Mutating a minibinder against an Acinetobacter gamma-butyrobetaine hydroxylase-like domain

The starting design is a 69-residue minibinder that rests a helix, two strands and several loops against its target, the gamma-butyrobetaine hydroxylase-like N-terminal domain-containing protein from Acinetobacter. All structures and outcomes here are computed predictions, untested by experiment.

Target sequence: MQVKPSDIQFDTEHNLIHFVWENEKTVTLSHDQLRQSCPCAFCRYNKIKKLPVTLVEHVHVVELNSQGYGAQICFSDGHDKGIFPWIYIKNMS

Starting binder sequence: SPPPYEQMLKIEGGKFYIVFDDGTEEPLTVKEAKELAEYIVSINPSEKARELLKQVEEAEAAEEAEENG

Predicted structure:
Amino acid sequence: MQVKPSDIQFDTEHNLIHFVWENEKTVTLSHDQLRQSCPCAFCRYNKIKKLPVTLVEHVHVVELNSQGYGAQICFSDGHDKGIFPWIYIKNMS
Amino acid sequence: SPPPYEQMLKIEGGKFYIVFDDGTEEPLTVKEAKELAEYIVSINPSEKARELLKQVEEAEAAEEAEENG
Repeated sequence: MQVKPSDIQFDTEHNLIHFVWENEKTVTLSHDQLRQSCPCAFCRYNKIKKLPVTLVEHVHVVELNSQGYGAQICFSDGHDKGIFPWIYIKNMS
Repeated sequence: SPPPYEQMLKIEGGKFYIVFDDGTEEPLTVKEAKELAEYIVSINPSEKARELLKQVEEAEAAEEAEENG
């Protein structure tokens, strides 16, 4: 069972997202960190096969949809297939 | 709803495949399949994910034994 954060705070001044678990640590991530860590199969396949990737600069989160086991995070480069499990985010510090 | 991450790795007939969200598949070597299984455990740990990793580790060991024997 995935433990959902008690709060998700968008720090637009610094382009950070704070994922808060009460009485535990807060995980703070930039939009680029989230994009580079997207767990979808296409992103993972490219890394496993060491395929060349085009870096997209100035990526930002355009949508975050909380789900039962994690968050769907959609990015400004059109990348929207990643569901980030809460435990995955929690361990990204 | 998106599928469980355990379904990203398919093992069939002693062969390994990565399964994409649109249902297409690409073959993996046993070493690539191990890397994927370790990733699946890291992003969504579950008993099924650990069992997948164990199966790939056993296949890797069997391949290494054949290469050395």

From the binder's second strand, Ile18 and Phe20 lie against target Ala41 and Tyr45, with Phe20 also reaching Phe42. On the binder's first helix, Glu32, Glu35 and Leu36 gather around target Ile48, and Glu32 forms a salt bridge with target Lys49. Farther along, binder Tyr39 meets target Pro39 and Arg44. Near the binder's N-terminus, Tyr5 sits among target Pro39, Tyr69 and Pro85. Each design below mutates the parent, meaning the best binder so far.

1. Tyr5 to Phe is expected to make little difference. Phe keeps the contacts with target Tyr69 and Pro85, loses the one with Pro39, and rests against target Ile83 where Tyr made a hydrogen bond to its backbone. The hydroxyl therefore seems dispensable in this loop while the ring remains. The starting design stays the parent.

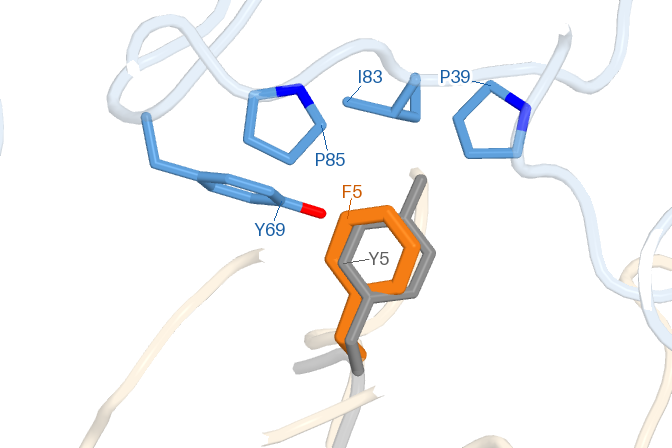
Binder Tyr5 (gray) to Phe (orange), with target Pro39, Tyr69, Ile83 and Pro85 in blue. In every panel, a dashed line is a polar contact in that particular model; the text follows the consensus of the predictions, so the two can differ.

2. Phe20 to Val with Ile43 to Val is expected to hurt. In the parent, Phe20 covers target Ala41, Phe42 and Tyr45, while Ile43 in the first helix touches target Tyr88. With both shortened, the binder cannot be placed reliably. Lost nonpolar surface is a plausible cause, though this design cannot divide the blame, and neither mutation is kept.

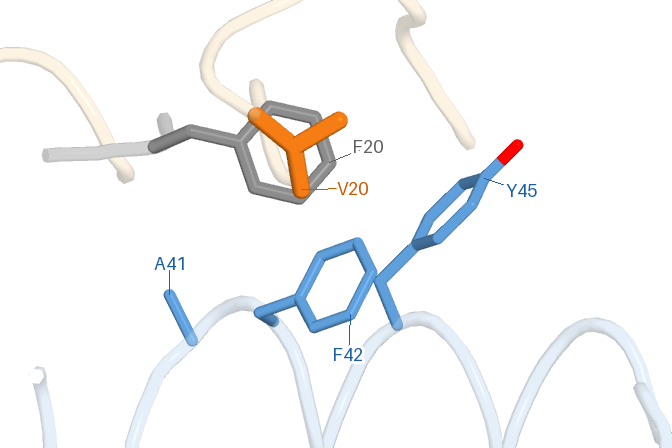
Phe20 to Val, beside target Ala41, Phe42 and Tyr45.

3. Phe16 to Gln comes out about level with the parent. Neither side chain at this second-strand position keeps steady contact with the target, which may be why a polar replacement is tolerated. The backbone hydrogen bond from binder Pro27 to target Lys49 disappears at no evident cost. The parent keeps Phe16.

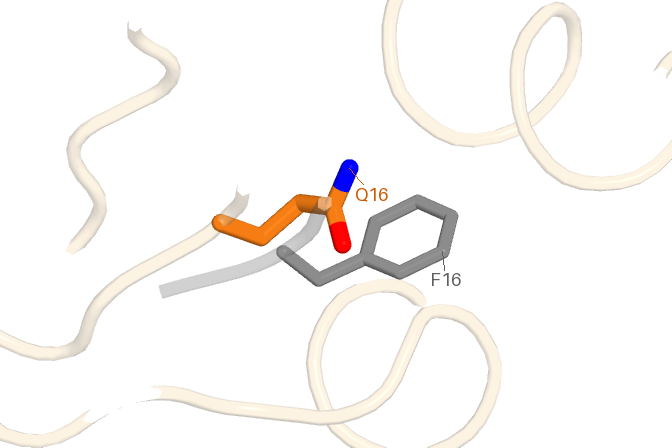
Phe16 to Gln, with no target residue near enough to draw.

4. Changing Leu28 to Tyr is expected to hurt. This loop leucine only grazes target Lys49, whereas Tyr lies against Tyr45, Ile48 and Lys49. Binder Tyr39 also gains a hydrogen bond to target Arg44, while binder Pro27 loses its bond to Lys49. That same loss is harmless in design 3, so the contacts do not explain the setback. Leu28 stays.

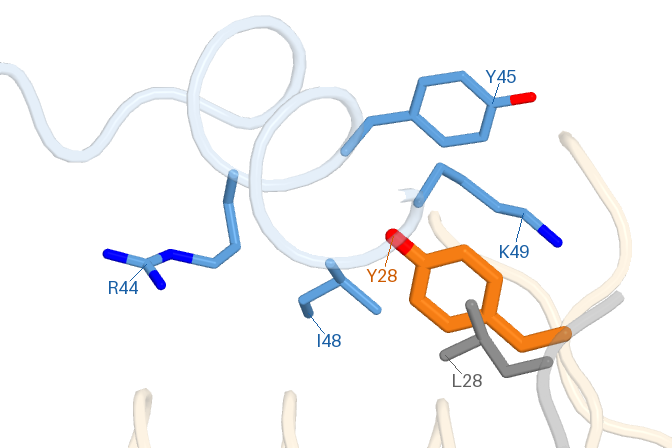
Leu28 to Tyr, near target Arg44, Tyr45, Ile48 and Lys49.

5. Together, Phe20 to Ile and Glu32 to Tyr are expected to hurt badly. No dependable binding arrangement emerges. One mutation removes the ring that meets target Phe42 and Tyr45, and the other removes the negative charge that pairs with target Lys49. Either loss could matter, and both mutations are dropped.

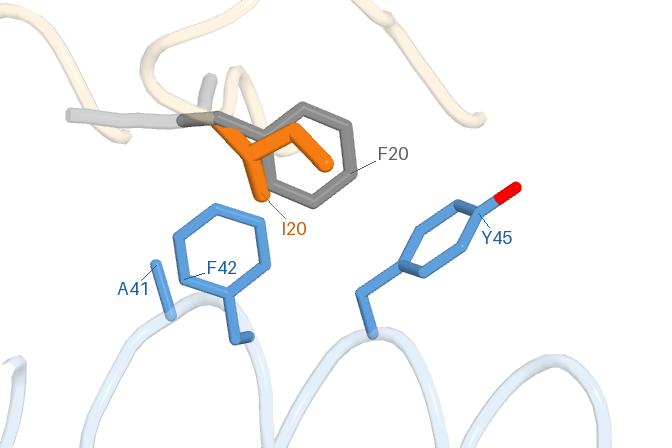
Phe20 to Ile, with target Ala41, Phe42 and Tyr45.

6. Ile18 to Trp plus Glu35 to Tyr is expected to hurt severely, leaving the binder's position uncertain. In the parent, Ile18 fits against target Ala41 and Tyr45, and Glu35 touches target Ile48. A bulky indole may crowd the space that suits isoleucine, but its effect cannot be separated here from that of the tyrosine. The parent is unchanged.

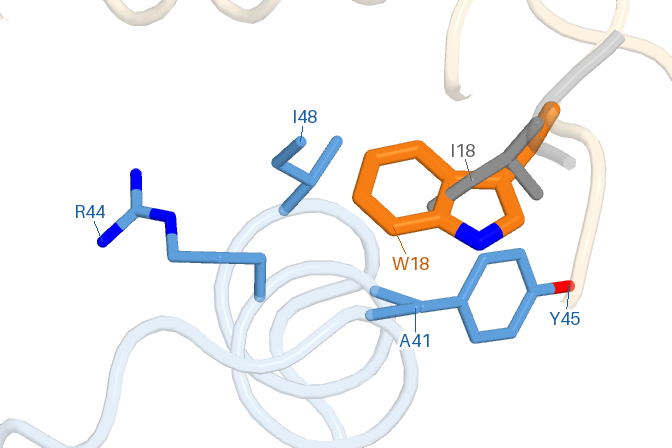
Ile18 to Trp, among target Ala41, Arg44, Tyr45 and Ile48.

7. On its own, Phe20 to Val is expected to hurt. Val still touches target Phe42 and Tyr45 but no longer reaches Ala41, and the binder shifts. Binder Pro2 leaves target Tyr69 and Ile83, and binder Tyr5 leaves target Pro39. New contacts, from binder Tyr39 to target Ile83 and Pro85 and from binder Ser42 to target Gln2, do not compensate. The large ring appears to help set how the whole binder sits, and Phe20 is retained.

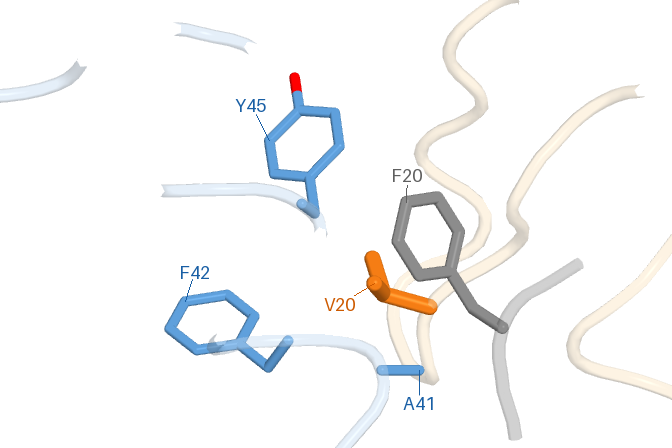
Phe20 to Val, facing target Ala41, Phe42 and Tyr45.

8. Asp21 to Trp with Tyr39 to Phe is expected to help. Asp21, in a loop, hardly reaches target Lys81, but Trp lies against it, as a broad ring can along the hydrocarbon stem of a lysine. Binder Phe39 keeps the contacts with target Pro39 and Arg44, while binder Pro2 loses target Tyr69. The added packing is a tempting explanation, although neither mutation is tested alone. Both carry forward in the new parent.

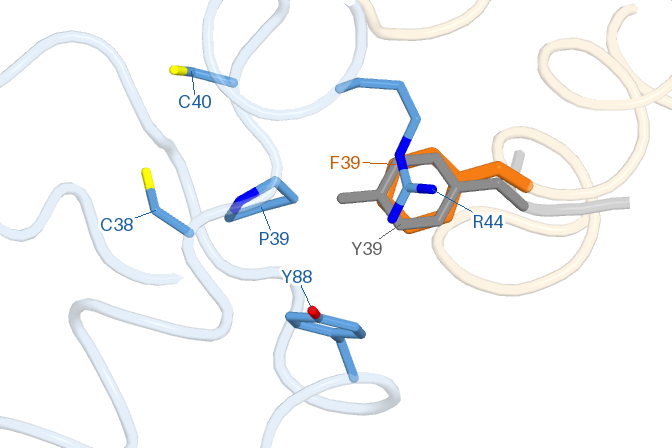
Tyr39 to Phe, with target Cys38, Pro39, Cys40, Arg44 and Tyr88.

9. Leu36 to His is expected to hurt. From the first helix, either side chain touches target Arg44 and Ile48. Elsewhere, binder Ile18 gains contact with target Arg44, and binder Asn44 loses its hydrogen bond to target Gln2. A polar imidazole probably suits Ile48 and the stem of Arg44 less well than leucine does. The parent keeps Leu36.

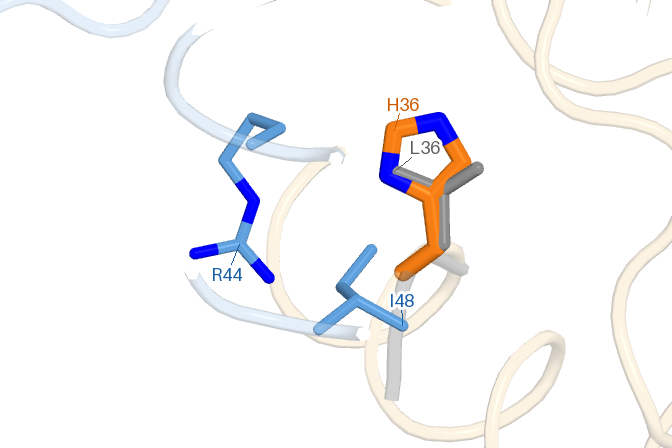
Leu36 to His, beside target Arg44 and Ile48.

10. Pairing Met8 to Leu with Phe39 to Gln is expected to hurt. Leu8 preserves the loop's contact with target Ala41. Gln39 trades the ring's packing against target Pro39 and Arg44 for a hydrogen bond to Arg44. Binder Glu35 gains a salt bridge with target Lys50, and binder Ile43 reaches target Pro39 and Arg44. The lost ring may outweigh these gains, though Leu8 could contribute too. Neither mutation is adopted.

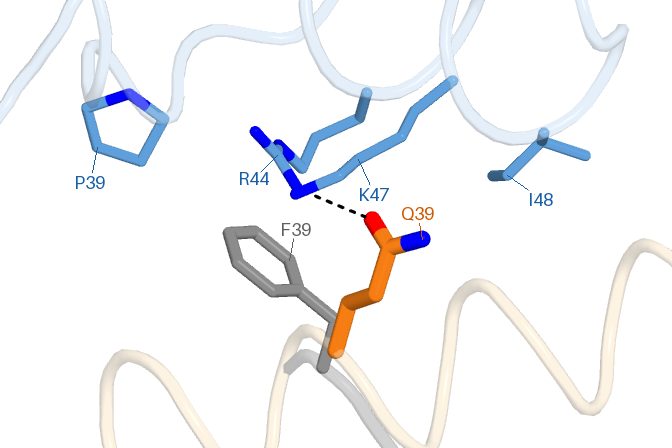
Phe39 to Gln, near target Pro39, Arg44, Lys47 and Ile48.

11. Phe20 to Val combined with Glu35 to Phe is expected to hurt greatly. There is no trustworthy placement from which to read new contacts. Val20 is already unfavorable alone in design 7. A ring in place of Glu35, beside target Ile48, may add to the damage, but the parents differ, so the comparison is loose. The design is set aside.

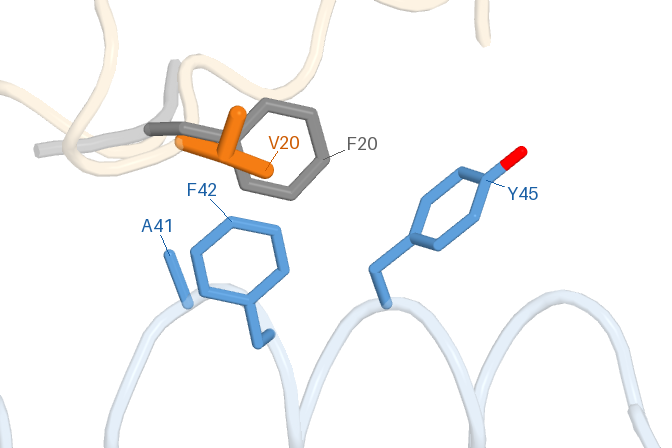
Phe20 to Val, shown against target Ala41, Phe42 and Tyr45.

12. Glu35 to Tyr combined with Asn44 to Tyr is expected to help greatly. Tyr35 touches target Ile48, as Glu did. In the loop after the first helix, position 44 gives up a hydrogen bond to target Gln2 and instead lays a ring against target Tyr69. Binder Pro2 also gains target Lys81. The aromatic pairing looks the likelier source of the gain, though this design alone cannot establish that. It becomes the parent.

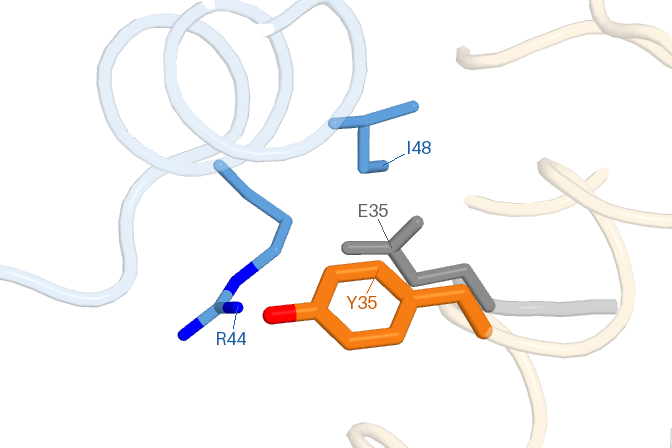
Glu35 to Tyr, beside target Arg44 and Ile48.

13. Shrinking Tyr5 to Thr is expected to hurt. The parent's tyrosine spans target Pro39, Tyr69, Ile83 and Pro85, whereas Thr engages only Tyr69, through packing and hydrogen bonding. Binder Pro2 picks up target Gln72, and binder Pro27 loses its bond to target Lys49. Taken with the tolerated Phe of design 1, this suggests that the patch favors a ring over a hydroxyl. Tyr5 stays.

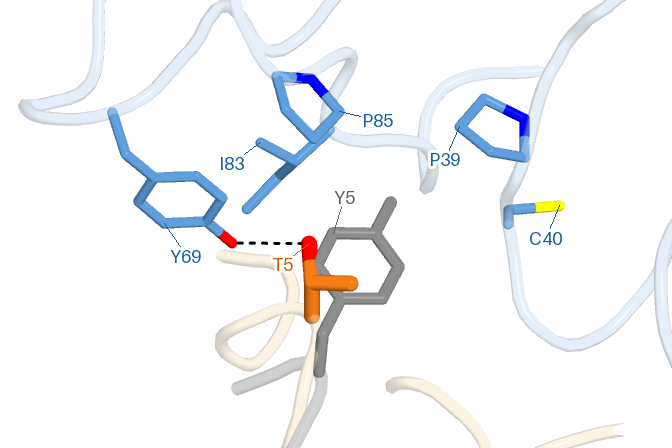
Tyr5 to Thr, with target Pro39, Cys40, Tyr69, Ile83 and Pro85.

14. Trp21 to Glu and Glu32 to Gln, made together, are expected to hurt badly. The binder moves, so that position 21 leaves target Lys81 for Lys47, and position 32 leaves target Ile48 and Lys49 for Met1 and Ile87. Binder Pro2, Pro27 and Phe39 also lose contacts. Removing both the indole and the salt bridge plausibly loosens the original arrangement, with the share of each unknown. The parent stands.

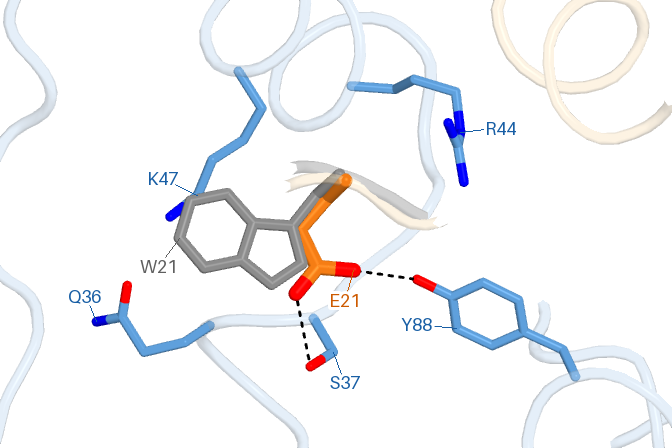
Trp21 to Glu, with the old binder overlaid on the new pose, near target Gln36, Ser37, Arg44, Lys47 and Tyr88.

15. Glu26 to Lys, a charge reversal in the third strand, is expected to hurt. Glu26 lies against target Tyr45, but in a shifted complex Lys touches target Asn91 and hydrogen bonds to its backbone. Binder Pro2, Pro27 and Leu36 lose target Lys81, Lys49 and Arg44, respectively. A positive charge may be unwelcome beside a target helix rich in lysine and arginine. Glu26 is kept.

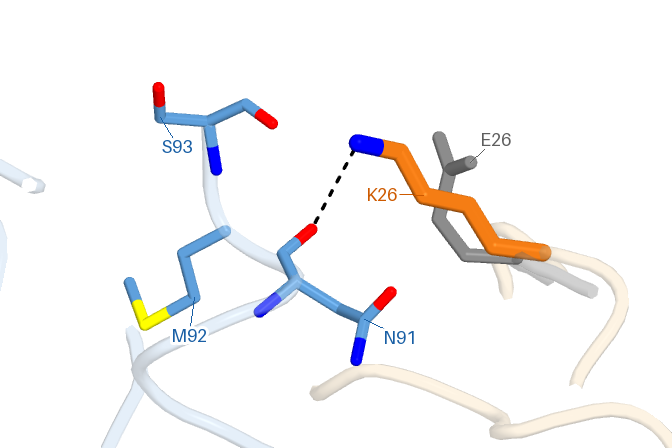
Glu26 to Lys, with the old binder overlaid on the new pose, near target Asn91, Met92 and Ser93.

16. Trimming Leu36 to Val is expected to hurt. Leu reaches target Arg44 and Ile48, while Val only brushes Ile48, and binder Pro27 loses its bond to target Lys49. Valine is shorter and generally less comfortable in a helix. Alongside the His of design 9, this points to a need for both reach and nonpolar character, and Leu36 remains.

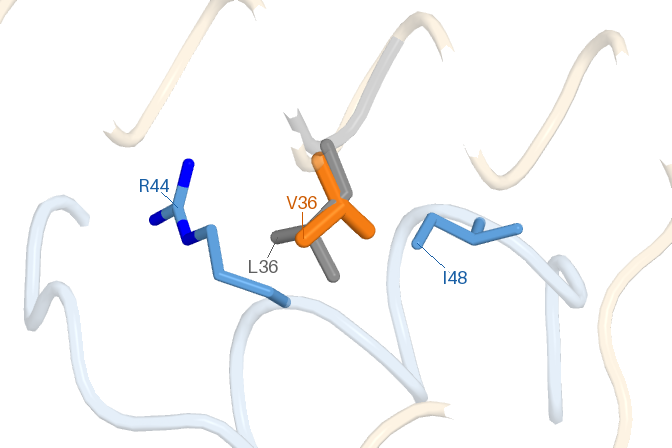
Leu36 to Val, next to target Arg44 and Ile48.

17. Met8 to Phe with Glu26 to Asp is expected to hurt severely. Phe8 keeps target Ala41 and adds Cys40, while Asp26 stays against target Tyr45 and adds a hydrogen bond to it. These contacts do not account for so large a decline, and either mutation could be responsible. Both are discarded.

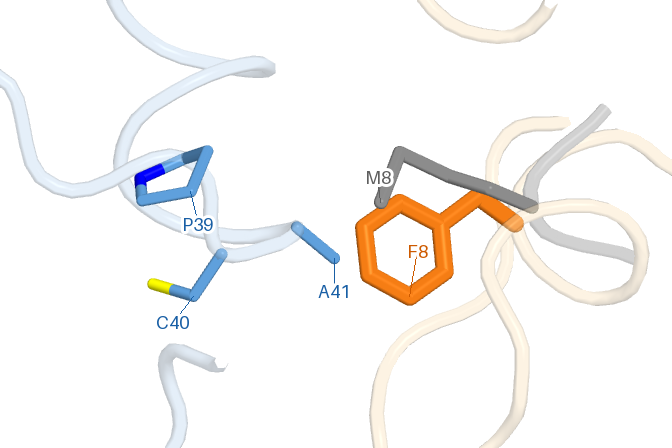
Met8 to Phe, beside target Pro39, Cys40 and Ala41.

18. Returning Tyr35 to Glu is expected to help. Both side chains touch target Ile48, so packing offers no clear reason, although a negative charge may suit the nearby basic residues of the target. This design becomes the parent. It differs from design 8 only by Asn44 to Tyr, which identifies that mutation as the source of the large predicted gain in design 12.

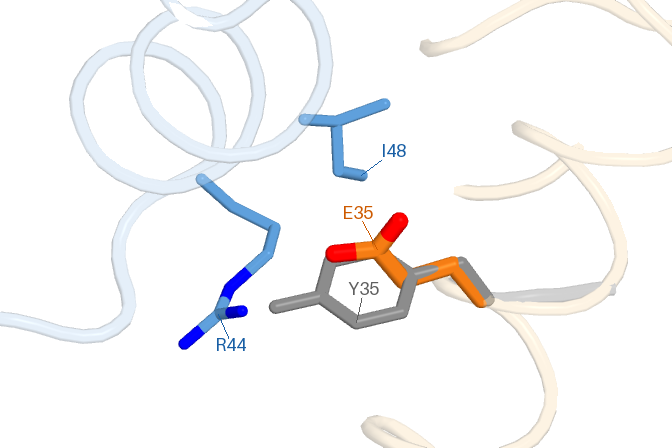
Tyr35 to Glu, with target Arg44 and Ile48.

Design 18 is the best overall. It carries Asp21 to Trp, Tyr39 to Phe and Asn44 to Tyr, which together are expected to help greatly relative to the start, and its interface is predicted with confidence.

Final binder sequence: SPPPYEQMLKIEGGKFYIVFWDGTEEPLTVKEAKELAEFIVSIYPSEKARELLKQVEEAEAAEEAEENG

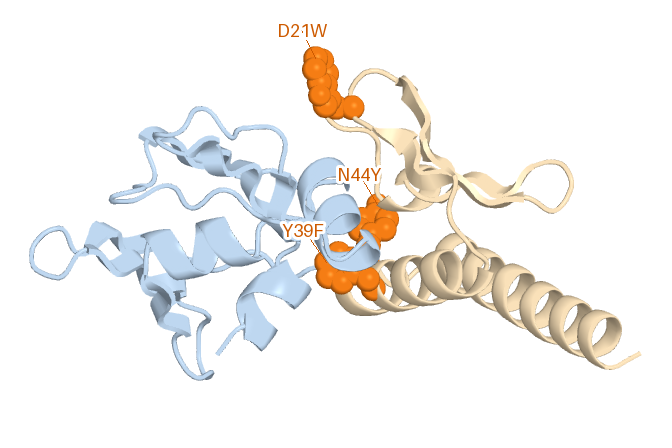
The final complex, with the target in pale blue, the binder in pale orange and the side chains that differ from the start as orange spheres.

Against this target, the predictions favor aromatic side chains spread across the interface. Binder position 20 does best with Phe over target Ala41, Phe42 and Tyr45, with binder Ile18 alongside. Binder position 5 accepts Tyr or Phe against target Tyr69, Ile83 and Pro85, and Tyr at binder position 44, also against Tyr69, gives the clearest gain. Binder Trp21, on target Lys81, and binder Phe39, on target Pro39, Arg44 and Tyr88, are supported as a pair.

Along the target's basic helix, the predictions favor a nonpolar contact flanked by acids. Binder Leu36 covers target Arg44 and Ile48, while binder Glu26 meets target Tyr45 and binder Glu35 meets target Ile48. Binder Glu32 pairs with target Lys49, though its value is inferred only from double mutants. The changes to avoid in the binder are small side chains at 5 and 20, a shorter or polar one at 36, a positive charge at 26, and tyrosine at 28 or 35. Added contacts alone are a poor guide, since several designs gain hydrogen bonds or packing and are still predicted to fare worse.